User: What chemical problem does this site on the DUF4259 domain-containing protein from Limnoglobus roseus pose?

The target is: MGSWGPEPWANDTASDWYDDLFEQTGFARRVEEAMRLDVSGDEETVRAAAYLVVVLARGTVWPGDRRAVLELAASKLQEMLDREDELDLPDHHLDRVREELQVLRDRLAGGRG

The starting minibinder is: MSIREAIEALRELMEAMMEELFEELNLSPEERERERRAVERLFRKIARELEEEEAERRRRRRR

Predicted starting complex, target first:
């Protein structure tokens, strides 16, 4: 049995339980579907879905191909930055998107986490 | 586990991990509330869809 932190989700037993939970609900798939929406029409939904990935795709909580979902979230946040003039987002919103994107990139660069 | 129990477990996990991330990123109270509101809106939509799909499956089995 492995544990990698003091949080209630940071151990193998909790991870197995969350795998079953996500499988039963299809929650990860539903978040990914929301994240794939067009940023020009649904930017708030896409942003919220990417943020759920930032929150939940840590350690072994997110089921399936965690690298793929992190890459998807990062690509959507980068798209918002690339299209900032079209989306007309306030500067402080863009600053938060940049911070969230950096979290995602750090996880992708750091390997498994 | 029932769909209602699963939805509540997801909510509890989301809230716990979100609060930890708020501390990690040192968000202001206003920023935290904005993020909570945005995420809750998406979560409520997903939760309603899950409950409706479960209810519809039960009706279809009875037909």
């Amino acid at each position: 049995m492995g544990s990698w932190g003091p949080e209630p989700w940071a151990n193998d037993t909790a991870s197995d339980w969350y795998d079953d939970l996500f499988e039963q609900t299809g929650f990860a798939r539903r978040v990914e579907e929301a994240m794939r929406l067009d940023v020009s029409g649904d930017e708030e939904t896409v942003r919220a879905a990417a943020y759920l990935v930032v929150v939940l795709a840590r350690g072994t909580v997110w089921p399936g191909d965690r690298r793929a979902v992190l890459e998807l979230a990062a690509s959507k946040l980068q798209e918002m930055l690339d299209r900032e003039d079209e989306l007309d987002l306030p500067d402080h919103h863009l600053d938060r998107v940049r911070e969230e994107l950096q979290v995602l990139r750090d996880r992708l660069a750091g390997g498994r986490g | 586990m029932s769909i209602r129990e699963a939805i509540e477990a997801l909510r509890e996990l989301m809230e716990a991990m979100m609060e930890e991330l708020f501390e990690e990123l040192n968000l202001s109270p206003e920023e935290r509330e904005r993020e909570r509101r945005a995420v809750e809106r998406l979560f409520r939509k997903i939760a309603r869809e899950l409950e409706e799909e479960e209810a519809e499956r039960r009706r279809r089995r009875r037909r």

Expert: The binder's two helices must cover aromatic and aliphatic side chains while accommodating the charged residues around them. All structures and binding effects here are computed, not measured, and may be mistaken. Each mutant is compared with the reference, the best design so far, and swaps always name binder residues.

User: Is L10V with R34Q an improvement?

Expert: No, it is a predicted step backward, with no reliable bound structure. Binder L10 lies against target L21, F22, T25 and F27, and valine may be too short there. The other swap removes a positive charge near target R96, but their effects cannot be separated.

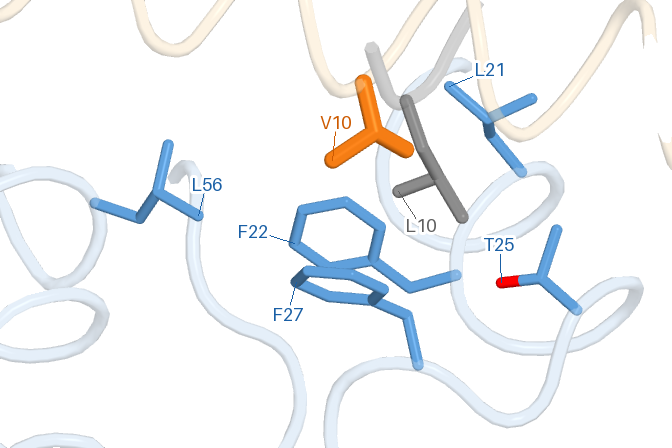
L10V near target L21, F22 and F27, with the old side chain gray, the new orange and the target blue. In every panel, a dashed line is a polar contact in that particular model; a bond that most other predictions lack is treated as absent in the text.

User: Is L42A favourable?

Expert: Yes, predicted binding improves greatly, making this the reference. Alanine, in the second helix, keeps leucine's contacts with target A48 and L52 but loses A49. Binder A38, V39 and K45 gain contacts with target Y51, V55 and T45, respectively, suggesting that less bulk lets the helix settle closer.

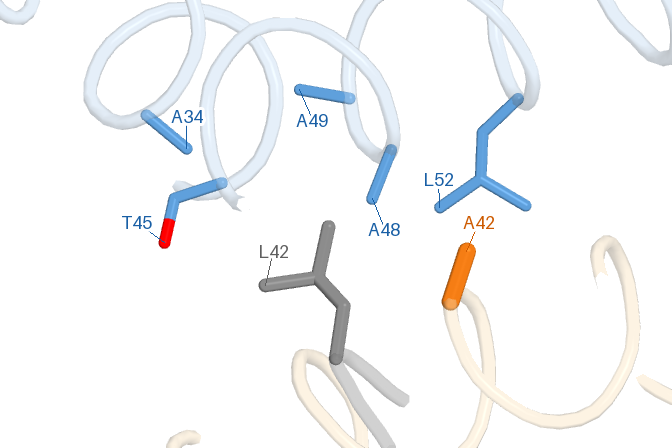
L42A beside target A48, A49 and L52.

User: How does affinity respond to M1L with F43M?

Expert: Predicted affinity falls sharply. Residue 1 shifts from target L21 to W17, and methionine replaces the ring against target F27. The three contacts just gained disappear, so the second helix may sit less well.

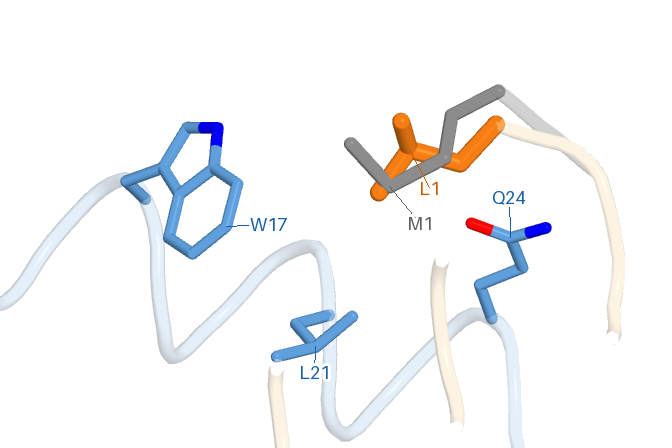
M1L near target W17, L21 and Q24.

User: Does L13A with E49S beat the reference?

Expert: No, it is predicted to be worse. Alanine in the first helix keeps target Y18 but cannot reach W9 or L56. Serine reduces a salt bridge with target R30 to a hydrogen bond. Either loss could matter.

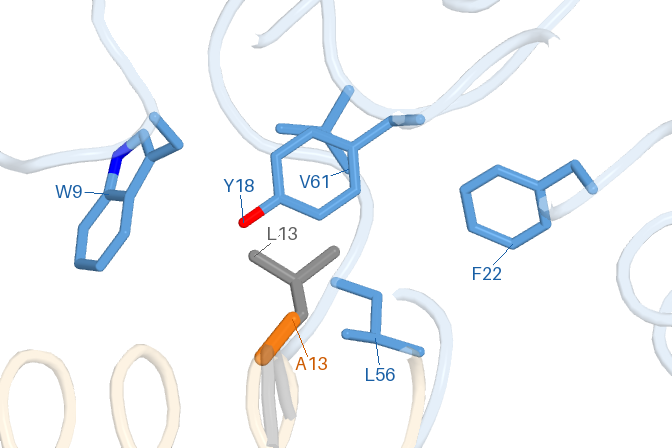
L13A facing target W9, Y18 and L56.

User: Is I3F with E31R a favourable change?

Expert: Yes, the prediction is favourable, and this becomes the reference. Phenylalanine rests on target T25, which isoleucine only grazes. Arginine forms a salt bridge with target E99, despite nearby R96, where glutamate has no lasting partner. Either swap could be responsible.

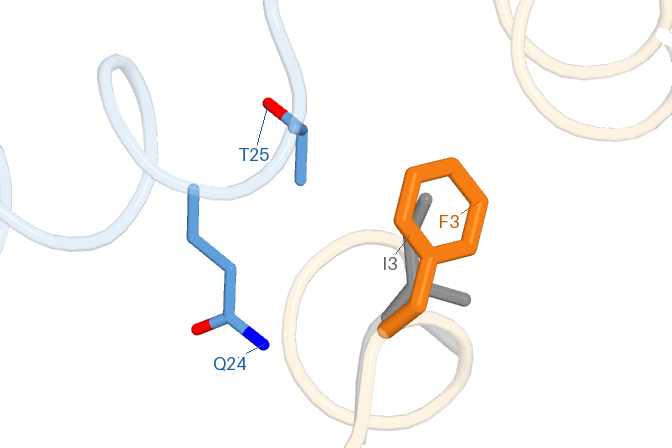
I3F beside target Q24 and T25.

User: What happens with F43L and E49D?

Expert: Predicted affinity drops steeply. Leucine still meets target F27 and aspartate still pairs with R30, but binder V39 loses target V55. The smaller side chains may fit less well, though the contacts hardly explain so large a drop.

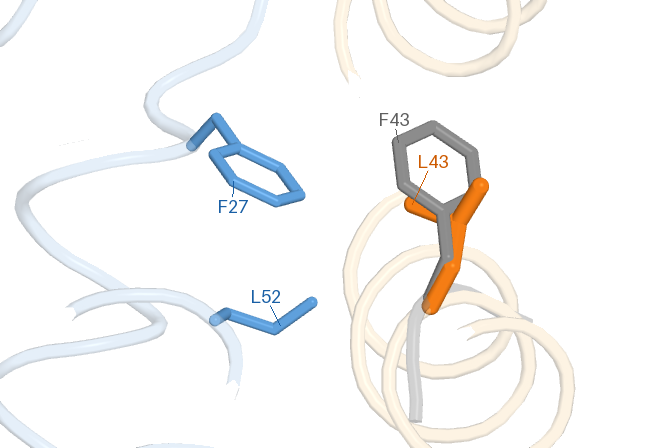
F43L near target F27 and L52.

User: Is E35D with A42L an improvement?

Expert: No, it is a large predicted setback. Aspartate keeps glutamate's bonds to target Y51 and R96, and leucine touches target A48 and L52 as alanine does. However, binder A38 and V39 lose target Y51 and V55, consistent with restored bulk pushing the helix away.

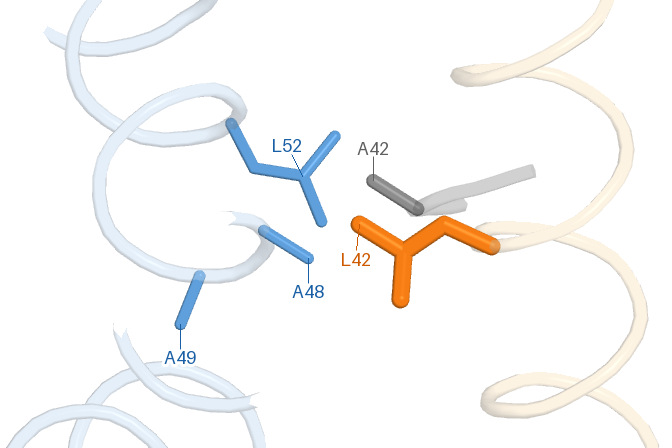
A42L against target A48, A49 and L52.

User: Is A42L favourable alongside F43M?

Expert: No, the prediction is strongly unfavourable. Both positions keep their partners, target A48 and L52 for leucine and F27 for methionine, yet binder A38 and V39 lose the same contacts again. Crowding at 42 is plausible, and losing the ring may contribute.

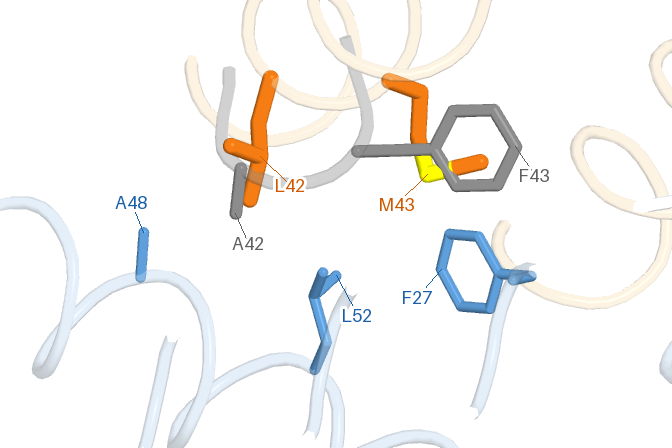
A42L and F43M near target F27, A48 and L52.

User: What do A6V and F22P do to affinity?

Expert: Predicted affinity falls a long way. Valine presses on target L21 and T25, which alanine only brushes, while binder M1 and A9 lose target L21. Proline gives up a marginal contact with target Y51 and probably disturbs the first helix.

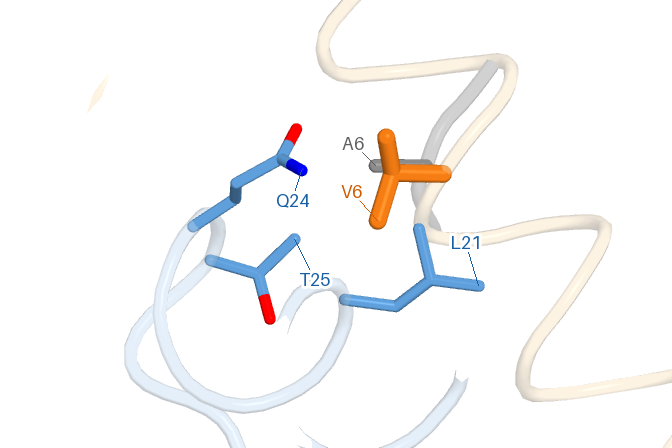
A6V near target L21, Q24 and T25.

User: Does F43M with E53P improve on the reference?

Expert: No, it is predicted to be far worse. Methionine keeps target F27, but proline forfeits a salt bridge to target R29 and may distort the second helix. Binder A38 and V39 again lose their grip, with neither swap separately accountable.

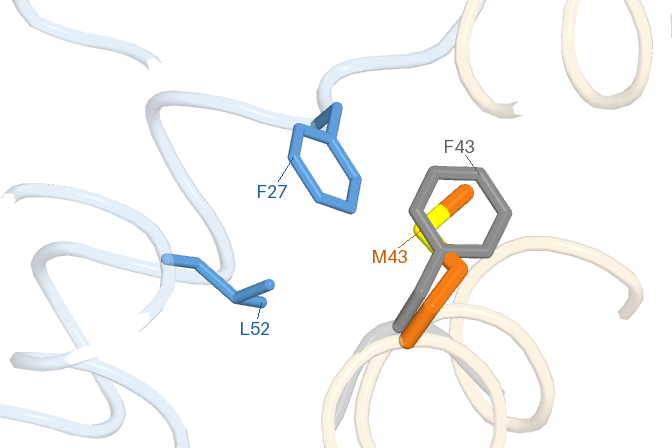
F43M beside target F27 and L52.

User: Is F22V with E35R favourable?

Expert: It is neutral in the prediction, so the reference stays. Valine drops the faint contact with target Y51. Arginine trades glutamate's salt bridge to target R96 for bridges to E99 and E100, suggesting that this mixed patch can accommodate either charge.

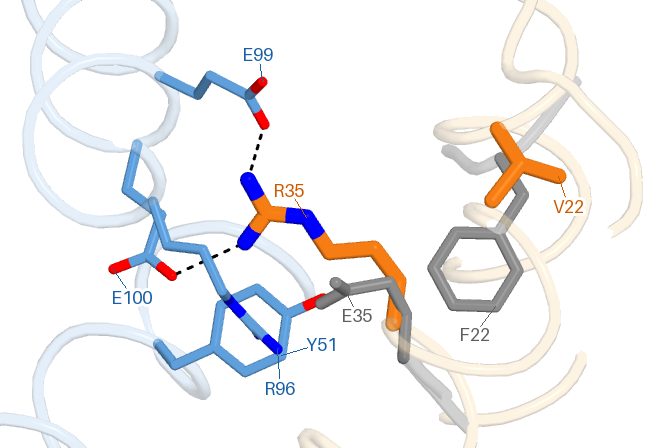
E35R and F22V near target Y51, R96, E99 and E100.

User: How does S2H affect affinity?

Expert: Predicted affinity holds steady. This residue precedes the first helix and loses its backbone hydrogen bond to target Q24, which therefore seems dispensable.

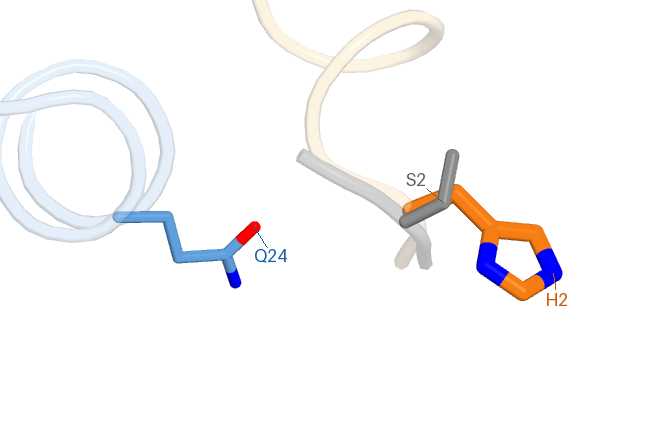
S2H near target Q24.

User: Is A16Y an improvement?

Expert: No, it is predicted to be on par. Alanine scarcely reaches target W9, whereas tyrosine lies against P8 and W9. Extra contact with this loop apparently adds little.

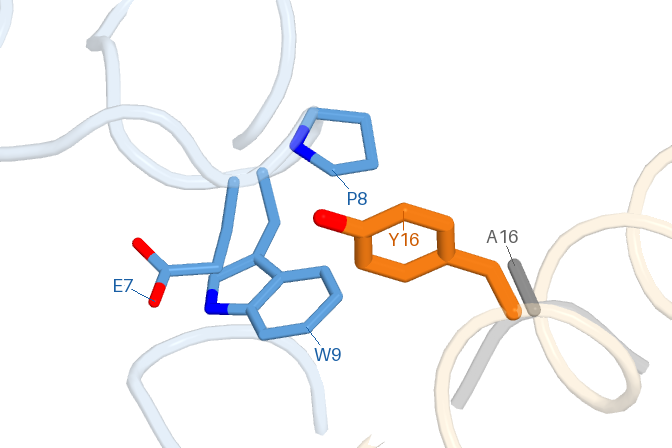
A16Y beside target E7, P8 and W9.

User: Is A6H a favourable swap?

Expert: The prediction is neither favourable nor harmful. Histidine makes fuller contact than alanine with target L21, Q24 and T25, while binder M1 loses target L21 and Q24. The changes may cancel.

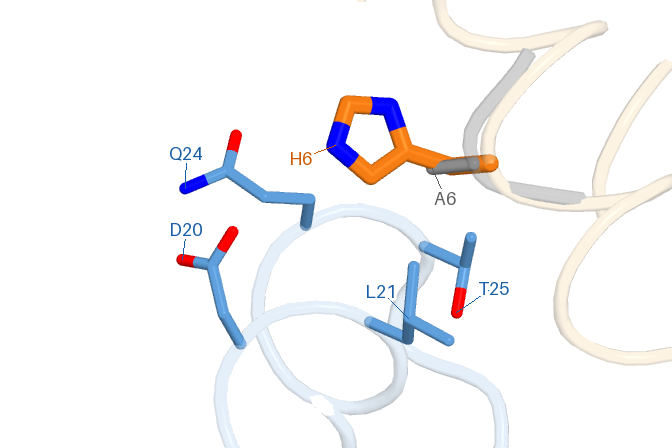
A6H among target D20, L21, Q24 and T25.

User: What follows from M18D with E49A?

Expert: Predicted affinity falls. Aspartate hydrogen-bonds to target Y51 but puts a charge against nonpolar V55, which methionine only skims. Alanine touches target R30 without the salt bridge, and binder L21 and L25 lose target V55 and V103. Both swaps could cost something.

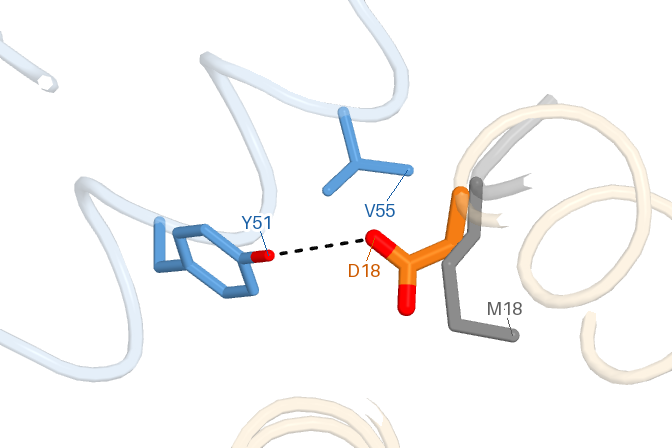
M18D near target Y51 and V55.

User: Is L10E with I46E an improvement?

Expert: No, it is a major predicted step backward, and the binder has no dependable placement. Binder L10 normally covers target L21, F22, T25 and F27, while I46 covers F27, R30, V31 and L52. Burying two carboxylates on this largely oily surface is probably costly.

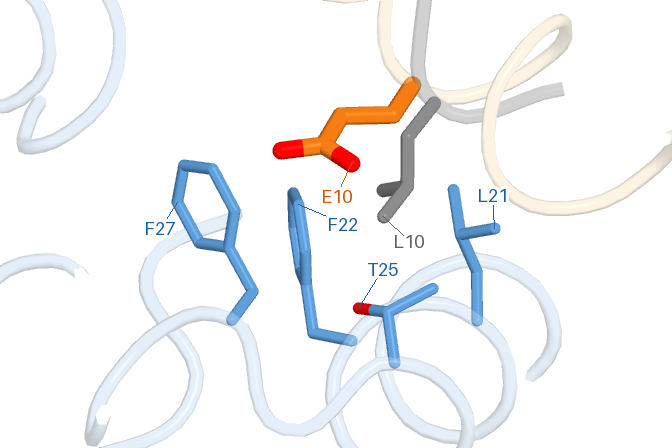
L10E facing target L21, F22, T25 and F27.

User: Is A6V favourable alone?

Expert: No, it is predicted to be unfavourable, though less so than with F22P. Valine again meets target L21 and T25 as binder M1 and A9 lose contacts. Since histidine is tolerated, size alone is an unlikely cause. Valine's branching next to the backbone may suit this helical position poorly.

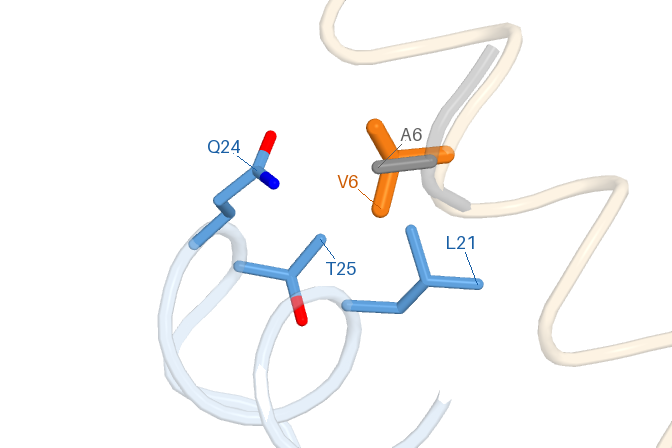
A6V against target L21, Q24 and T25.

User: What do E24Q and I46F do to affinity?

Expert: Predicted affinity rises, and this becomes the reference. Glutamine gives up a salt bridge with target R58. Phenylalanine keeps isoleucine's partners and adds target A34, T45, A48 and A49. Better filling of that pocket is the likelier explanation, although neither swap appears alone.

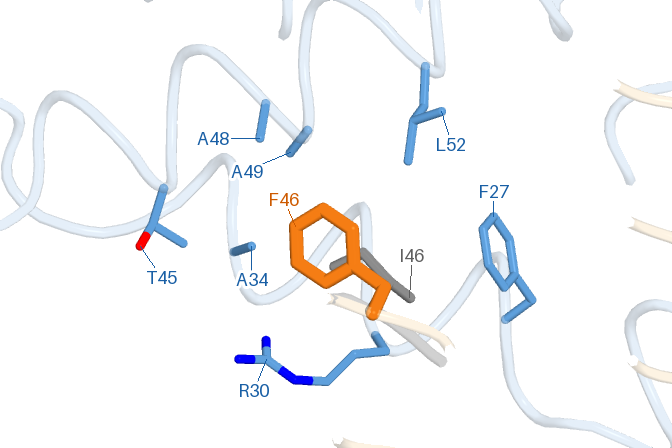
I46F among target F27, R30, A34, T45, A48, A49 and L52.

User: Which design is best overall?

Expert: That one, carrying I3F, E24Q, E31R, L42A and I46F, is predicted to bind far better than the start.

Its sequence is: MSFREAIEALRELMEAMMEELFEQLNLSPERRERERRAVERAFRKFARELEEEEAERRRRRRR

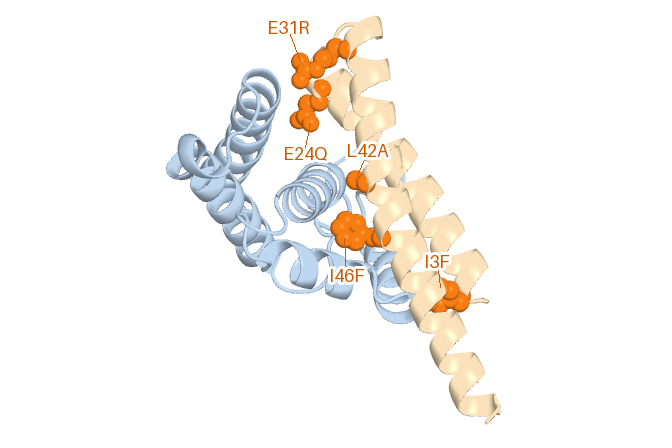
The final complex, with the target pale blue, the binder pale orange and changed side chains as orange spheres.

User: So what does this target want from a binder?

Expert: The predictions favour a nonpolar core with bulk in the right places. Binder L10, L13 and M17 cover the target surface formed by W9, Y18, F22, F27 and L56. On the second helix, the clearest preference is for small alanine at 42, which seems to let binder A38 and V39 reach target Y51 and V55. Phenylalanine appears to suit 43, against target F27, and 46, in the adjoining pocket, though that evidence comes from paired swaps.

Around the core, the favoured design pairs binder R31, E35, E49 and E53 with target E99, R96, R30 and R29, respectively. Positions 2 and 16 tolerate the swaps tried. The predictions argue against leucine at 42 and valine at 6 and, less directly, against helical prolines, shortening 10, 13 or 49, and acidic side chains on the nonpolar face.